# Fitting an antibody to a bacterial DUF952 protein

An acidic surface interspersed with hydrophobic side chains poses a chemical problem. Covering the hydrophobic groups is favorable, but stripping water from the neighboring carboxylates is costly. An antibody Fv faced such a site on a bacterial DUF952 domain-containing protein.

Target sequence: MTTFIYHIAQRDVWDAAQESGLYHVESLVSEGFIHGSQYGQILKVANAFYRGQRDLVLLCIDAARIQADVYYEAPAHPDGVASPTDIHDADRFPHIYGALNIDAVVRVVDFPPGDDGTFALPKDIVK

Starting Fv: VH: QVQLQESGPGLVKPSETLSLTCTVSGGSVSSASWSWIRQPPGKGLEWIGYIFRRGITNYNPSLRSRVTISVDTSKNQFSLKLSSVTAADTAVYYCARLASSYYNGGTGLDIWGQGTMVTVSS VL: DIQMTQSPSSLSASVGDRVTITCQASQDIVKFLNWYQQKPGKAPKLLIYDASKLQTGVPSRFSGSGSGTDFTFTISSLQPEDIATYYCQQMYEFPLTFGLGTKVDIK

Computed backbone of the complex, before any changes:
């Protein structure tokens, strides 16, 4: 059984990773990890943070092939206190603590917004 | 509108520990990543390290054995300790915010304190 | 560590001149390069991020370009208030590293 992690990437940053074999994104230095999503979290993230943005691709990542450490962690809450026991496992987001080896990416699909700037799941996504 | 203010002694004796505090206002110390940077008089900028909001730290390898950065959420502050100082540690010390990594934000040290001069002298 | 080599170390130019500063990374950093301005006695100010994107409130005479290892910062028409030292900085990986700076003066 294959577990997938999904990541919304800028096309030019993904293209640059093909040259080096490693995907680097600014969150590695500003937050310490690459943001990932479970399947059911993709649209929540896209519509909250990427609304109207073009030139995006959706990376489908085989979690077993990721070389960096992966942790499923609660999202940050401003000024709130949340304990791990208050969070259902489905509410956790995969965080990749290191650059992503590109051979872990098994599918890449175009991820454009619709006319109103919101996103729908691509038909070609691996589940 | 997040604002940062450095505080601490301006004069530190050699071999002692330099201790600085950055007070965060207009935002939560828990909601971002924070950095310390220094600049010796007439010289360039040197990144000291940062602390991620969950307590994970990364330090410049050149300083790692002497540096501790920590957060005090109850006071909305983060701090720098640099042990065993010498005259080479004389510099202006800045605290700064690392911008959010999500695509719609700038990425860099987007908010800085005014800086505080620390002189290491007998 | 990624070394950032900045050229020139200093320059003098007249008001209205085009000023160009270069920054070279010791390895490919894609576009994760920032430019800061530091006026005497002040904290640095972020001008440009992601190699070419202008921070909000920064005058349009400032621009940046480049990718990979070679980056350029340009002031299209130098103004008296642009007297400062300019630094590049990579945001690709730890440790964060700066160029040594370029001091810009008016003749």
């Amino acid at each position: 059984m294959t577990t997938f992690i999904y990541h919304i990437a800028q096309r030019d940053v993904w293209d640059a990773a093909q040259e080096s074999g490693l995907y680097h994104v600014e969150s590695l230095v500003s937050e310490g990890f690459i943001h990932g999503s479970q399947y059911g979290q993709i649209l929540k993230v896209a519509n909250a943070f990427y609304r109207g943005q073009r030139d995006l691709v959706l990376l489908c990542i085989d979690a077993a092939r990721i070389q960096a450490d992966v942790y499923y962690e609660a999202p940050a809450h401003p000024d709130g206190v949340a304990s791990p026991t208050d969070i259902h496992d489905a509410d956790r987001f995969p965080h990749i603590y290191g650059a992503l080896n590109i051979d872990a990416v098994v599918r890449v699909v175009d991820f454009p917004p619709g006319d109103d700037g919101t996103f729908a799941l691509p038909k070609d996504i691996v589940k | 509108q997040v604002q940062l203010q450095e505080s601490g002694p301006g004069l530190v004796k050699p071999s002692e520990t330099l201790s600085l505090t950055c007070t965060v206002s207009g935002g939560s110390v828990s909601s971002a990543s924070w950095s310390w940077i220094r600049q010796p008089p007439g010289k360039g900028l040197e990144w000291i390290g940062y602390i991620f909001r969950r307590g994970i730290t990364n330090y410049n390898p050149s300083l790692r054995s002497r540096v501790t950065i920590s957060v005090d959420t109850s006071k909305n502050q983060f701090s720098l300790k640099l042990s065993s100082v010498t005259a080479a540690d004389t510099a202006v010390y800045y605290c700064a915010r690392l911008a959010s990594s999500y695509y719609n934000g700038g990425t860099g040290l987007d908010i800085w304190g005014q800086g505080t001069m620390v002189t290491v002298s007998s | 560590d990624i070394q950032m080599t900045q050229s020139p170390s200093s320059l003098s130019a007249s008001v209205g001149d085009r000023v160009t500063i270069t920054c070279q990374a010791s390895q490919d950093i894609v576009k994760f390069l920032n430019w800061y301005q530091q006026k005497p006695g002040k904290a640095p100010k972020l001008l440009i991020y992601d190699a070419s994107k202008l921070q909000t409130g920064v005058p349009s005479r400032f621009s940046g370009s480049g990718s990979g290892t070679d980056f350029t910062f340009t002031i299209s028409s130098l103004q008296p208030e642009d007297i400062a030292t300019y630094y590049c900085q990579q945001m690709y990986e730890f440790p964060l590293t700066f160029g040594l700076g370029t001091k810009v003066d008016i003749k």

Every structure and effect described here was computed, and none was measured. Binder residues are marked HC (heavy chain) or LC (light chain) and numbered sequentially along each chain. Each variant was compared with the current lead, initially the starting Fv.

## HC arginine 54 to asparagine

HC Arg54, in CDR-H2, had no consistent target contact. With asparagine there, the binder ended up with about the same predicted binding, and the lead was unchanged. HC Asn54 hydrogen-bonded to target Tyr97, and HC Phe52 gained packing against target Val29 and Ser30, apparently for little net return.

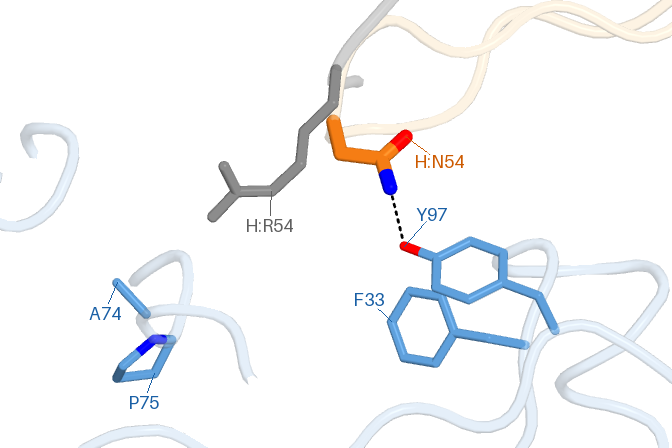
HC arginine 54 (gray) to asparagine (orange), with target Phe33, Ala74, Pro75 and Tyr97 (blue). The close-ups each come from a single predicted structure, whose polar contacts are dashed; the description keeps to bonds found in a majority of the models.

## LC phenylalanine 32 to histidine

LC Phe32, in CDR-L1, lay against target Val13, Val25 and Glu26. Due to the histidine, the predicted interaction was severely undermined. No reliable binding arrangement emerged, but a smaller, more polar ring probably suited the valines poorly.

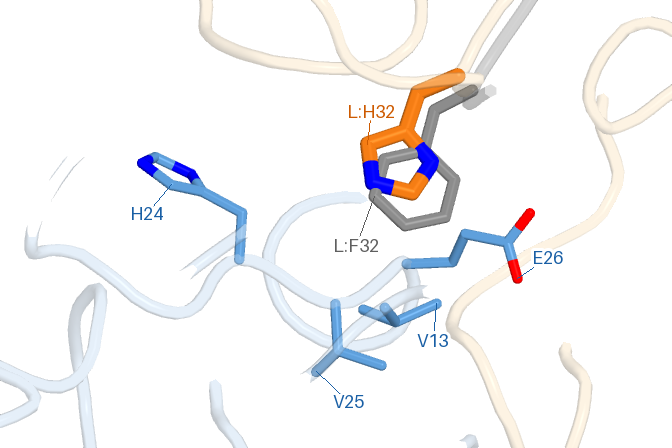
LC phenylalanine 32 to histidine, overlaid on the earlier pose, with target Val13, His24, Val25 and Glu26.

## HC tyrosine 103 to phenylalanine

HC Tyr103, in CDR-H3, rested against target Tyr50. The phenylalanine variant was predicted to bind far less avidly than the current lead and could not be placed with confidence. Only the hydroxyl had been removed, which suggested that it mattered, although the starting contacts did not show why.

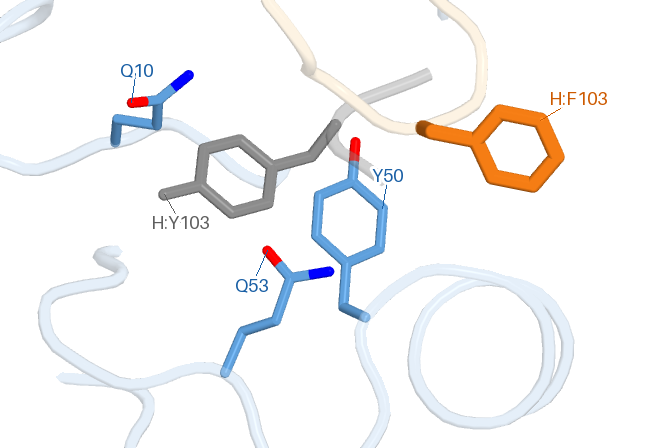
HC tyrosine 103 to phenylalanine, overlaid on the earlier pose, with target Gln10, Tyr50 and Gln53.

## LC tyrosine 92 to asparagine

LC Tyr92, in CDR-L3, leaned on target His24. As for asparagine, the binder ended up with much worse predicted binding. Its position on the target became uncertain, perhaps because a short amide could not replace a broad aromatic face.

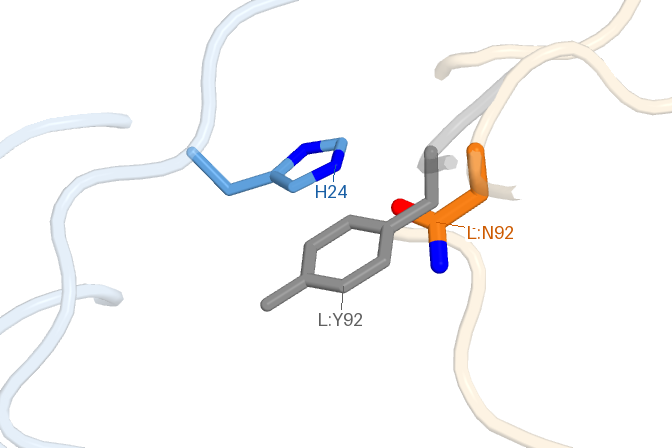
LC tyrosine 92 to asparagine, with target His24.

## LC phenylalanine 32 to arginine

Arginine next replaced the ring covering target Val13, Val25 and Glu26. This substitution greatly undermined the modelled interaction and left no dependable structure. Arginine could in principle pair with the glutamate, but, like histidine, it probably made a poor cover for the valines.

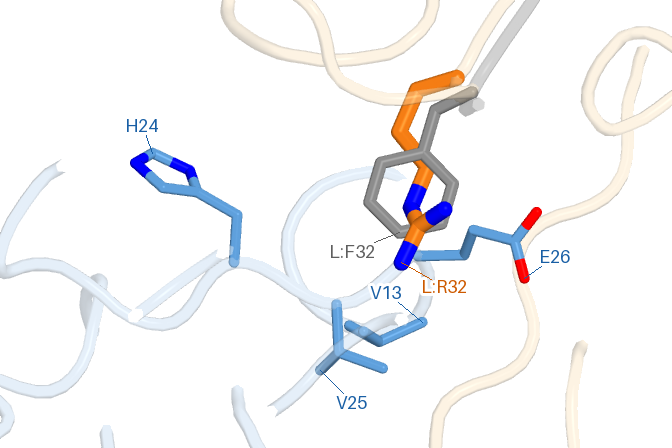
LC phenylalanine 32 to arginine, overlaid on the earlier pose, with target Val13, His24, Val25 and Glu26.

## HC asparagine 104 to arginine

HC Asn104, in CDR-H3, only grazed target Phe49 and Gln53. The arginine variant was expected to bind much less avidly than the current lead. Its contacts could not be assigned, though the long, charged side chain may have been hard to accommodate.

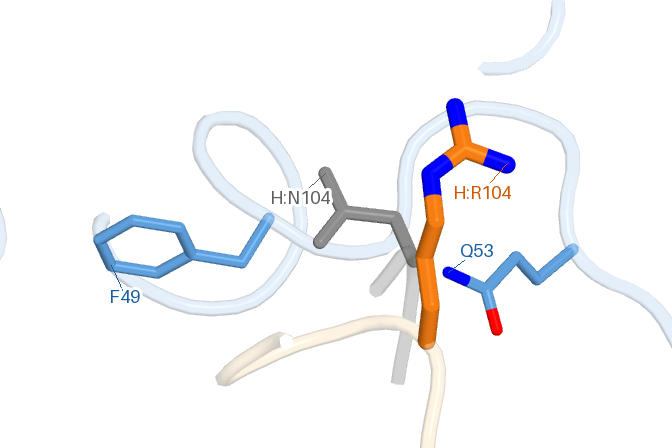
HC asparagine 104 to arginine, with target Phe49 and Gln53.

## LC phenylalanine 94 to leucine

LC Phe94, in CDR-L3, sat against target Val29. With leucine, the binder ended up binding better in the prediction, and this variant became the current lead. LC Leu94 kept the valine contact, while LC Lys31 gained packing against target Asp12. The smaller hydrophobic side chain may have let the light chain settle more comfortably.

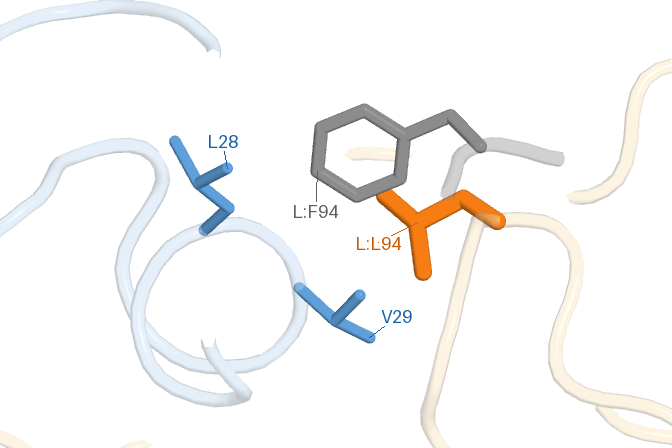
LC phenylalanine 94 to leucine, with target Leu28 and Val29.

## LC tyrosine 92 to glutamine

In the new lead, LC Tyr92 both lay against target His24 and hydrogen-bonded to it. Due to the glutamine, the computed interaction was badly undermined, with no trustworthy placement. Both amides had now fared poorly, suggesting that polarity alone could not stand in for the phenolic ring.

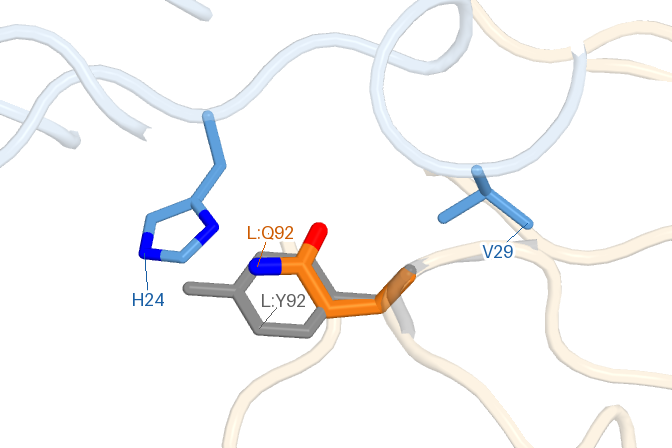
LC tyrosine 92 to glutamine, overlaid on the earlier pose, with target His24 and Val29.

## HC asparagine 104 to proline

HC Asn104 now touched target Val25 and made a backbone hydrogen bond to target Tyr50. The proline variant was predicted to bind about as well as the current lead and was not adopted. HC Pro104 met target Phe49, HC Ser31 reached target Pro78, and HC Thr107 hydrogen-bonded to target Glu26, while LC Tyr92 lost its hydrogen bond. Gains and losses seemingly cancelled, with compact proline fitting where arginine had not.

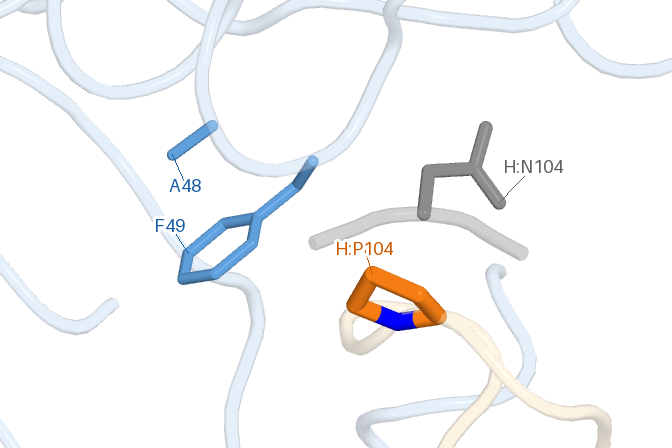
HC asparagine 104 to proline, with the old binder overlaid on the new pose beside target Ala48 and Phe49.

## HC serine 100 to aspartate

HC Ser100, in CDR-H3, nestled against target Glu31. As for aspartate, the binder ended up with far weaker predicted binding. The new carboxylate lay near that of the glutamate, and HC Phe52 lost contact with target Phe33. Charge repulsion was the likely cause, possibly compounded by added bulk.

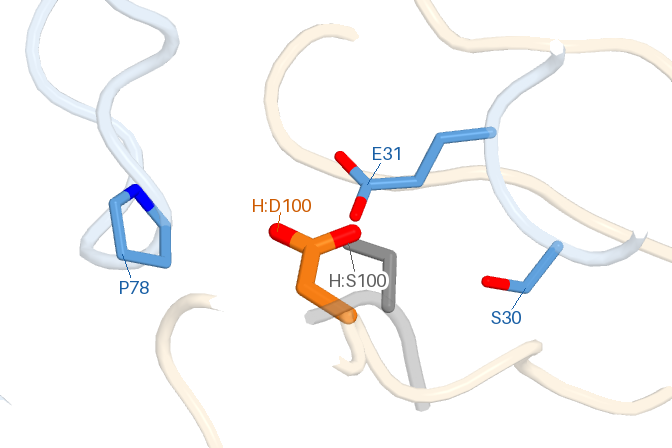
HC serine 100 to aspartate, with target Ser30, Glu31 and Pro78.

## LC phenylalanine 32 to histidine, alongside LC Leu94

Histidine was tried again in the current lead, where LC Phe32 touched target Val13, His24 and Val25. Owing to this substitution, the predicted interaction was again sharply undermined. No credible arrangement was found, consistent with a need for hydrophobic cover in either background.

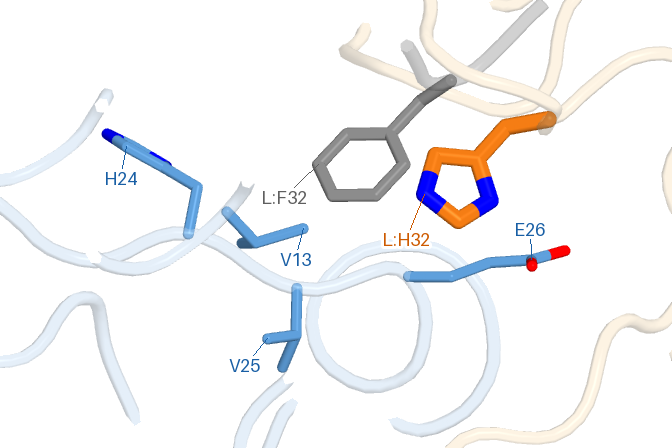
LC phenylalanine 32 to histidine, with target Val13, His24, Val25 and Glu26.

## HC serine 30 to aspartate

HC Ser30, in CDR-H1, merely brushed target Gly80. The aspartate variant was expected to bind about as well as the current lead, which stayed in place. HC Asp30 found no lasting partner, so its charge probably remained in water at the rim.

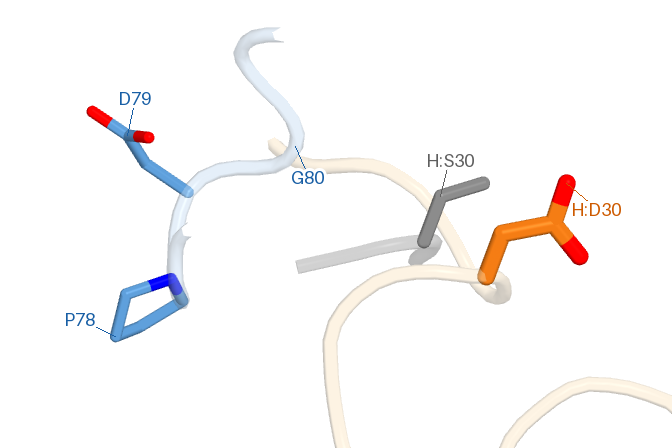
HC serine 30 to aspartate, with target Pro78, Asp79 and Gly80.

## HC glycine 108 to serine

HC Gly108, in CDR-H3, made no sustained target contact. With serine, the binder ended up binding worse in the prediction. Serine also stayed clear of the target, but LC Met91 lost contact with target Glu26, while HC Phe52 and HC Thr107 gained contact with target Ser30. The effect was presumably indirect, since glycine permits backbone shapes that serine disfavors.

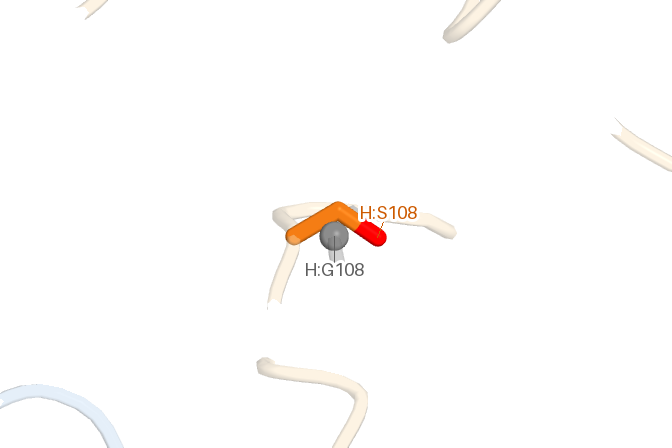
HC glycine 108 to serine, with no target residue near enough to draw.

## HC phenylalanine 52 to asparagine

HC Phe52, in CDR-H2, pressed against target Glu31 and Phe33. Due to the asparagine, the predicted interaction was greatly reinforced, and this variant, retaining LC Leu94, became the current lead.

HC Asn52 hydrogen-bonded to the backbone of target Glu31. HC Arg54 reached target Glu73, and HC Ser101 gained packing and a hydrogen bond with target Glu26. That glutamate no longer lay near the like charge of LC Asp50, although it also lost LC Met91, and target Val29 lost LC Leu96. Exchanging a bulky ring for a small amide probably allowed better polar pairing across the site.

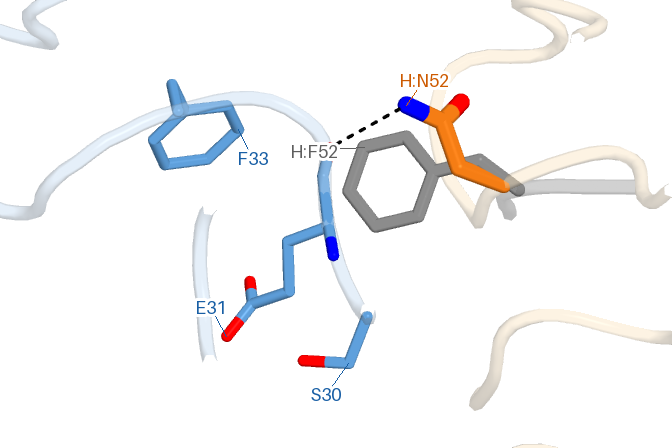
HC phenylalanine 52 to asparagine, with target Ser30, Glu31 and Phe33.

## HC serine 100 to glutamine

HC Ser100 now hydrogen-bonded to target Glu31 as well as touching it. The glutamine variant was predicted to bind less avidly than the current lead. HC Gln100 kept the contact without the hydrogen bond, and HC Ser101 lost packing and a hydrogen bond with target Glu26. HC Tyr102 left target Val45, while HC Tyr103 engaged target Val45 and Tyr50. Together with the aspartate result, this suggested a position suited to a small hydroxyl.

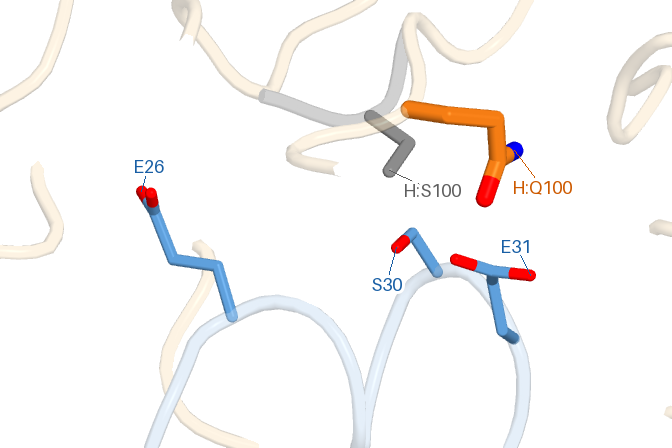
HC serine 100 to glutamine, with target Glu26, Ser30 and Glu31.

## HC leucine 98 to arginine

HC Leu98, in CDR-H3, abutted target Ser30. As for arginine, the binder ended up with much the same predicted binding, and leucine was kept. HC Arg98 formed salt bridges with target Glu26 and Glu31 and hydrogen-bonded to target Ser30. The binder shifted, gaining some packing elsewhere but losing that of HC Arg53 with target Ala76, HC Arg54 with target Glu73, and HC Ser100 with target Glu31. Those losses and the cost of burying charge plausibly offset the salt bridges.

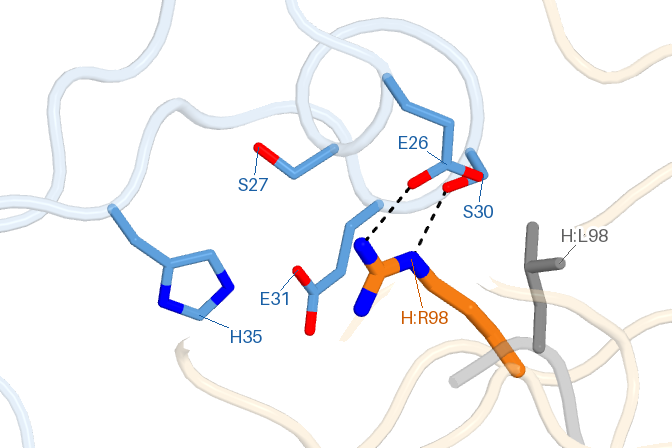
HC leucine 98 to arginine, with the old binder overlaid on the new pose beside target Glu26, Ser27, Ser30, Glu31 and His35.

## HC tyrosine 50 to proline

HC Tyr50, in CDR-H2, covered target Val29 and hydrogen-bonded to its backbone. Due to the proline, the computed interaction was heavily undermined. HC Pro50 had no stable target contact, and the binder moved, bringing LC Asp50 back near target Glu26 and breaking a hydrogen bond from HC Ser101 to that glutamate. Beyond removing tyrosine's contacts, proline may have distorted the local backbone.

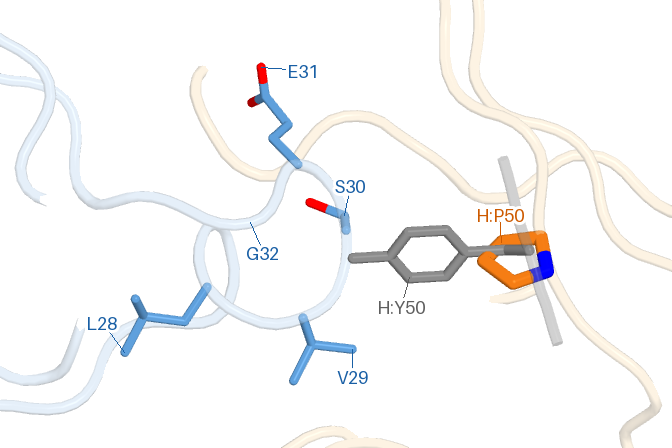
HC tyrosine 50 to proline, with target Leu28, Val29, Ser30, Glu31 and Gly32.

## The final design and the target's preferences

The best design combined LC phenylalanine 94 to leucine with HC phenylalanine 52 to asparagine. It was predicted to bind far better than the start, with moderate confidence in the modelled interface.

Final Fv: VH: QVQLQESGPGLVKPSETLSLTCTVSGGSVSSASWSWIRQPPGKGLEWIGYINRRGITNYNPSLRSRVTISVDTSKNQFSLKLSSVTAADTAVYYCARLASSYYNGGTGLDIWGQGTMVTVSS VL: DIQMTQSPSSLSASVGDRVTITCQASQDIVKFLNWYQQKPGKAPKLLIYDASKLQTGVPSRFSGSGSGTDFTFTISSLQPEDIATYYCQQMYELPLTFGLGTKVDIK

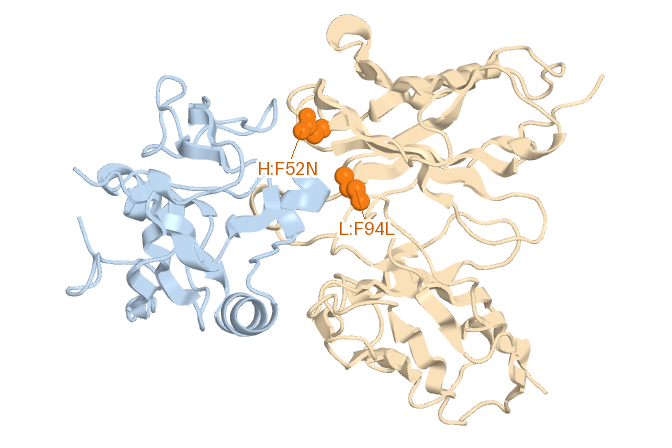
The final complex, with the target pale blue, the binder pale orange, and HC Asn52 and LC Leu94 as orange spheres.

Around target Glu26 and Glu31, the predictions favored small hydrogen-bonding side chains, notably HC Asn52 and HC Ser100. HC Ser101 and HC Thr107 joined this network, and HC Arg53 formed a salt bridge with target Glu31, though these three were never varied.

Elsewhere, the predictions favored aromatic cover: LC Phe32 over target Val13 and Val25, LC Tyr92 against target His24, HC Tyr50 on target Val29, and HC Tyr103, hydroxyl intact, near target Phe49 and Ala76. At LC position 94, leucine suited target Val29 better than phenylalanine.

The predictions disfavored replacing those four aromatics, placing a carboxylate or long amide at HC position 100, putting arginine at HC position 104, or exchanging HC Gly108 for serine. Extra hydrogen bonds or salt bridges did not by themselves ensure stronger predicted binding.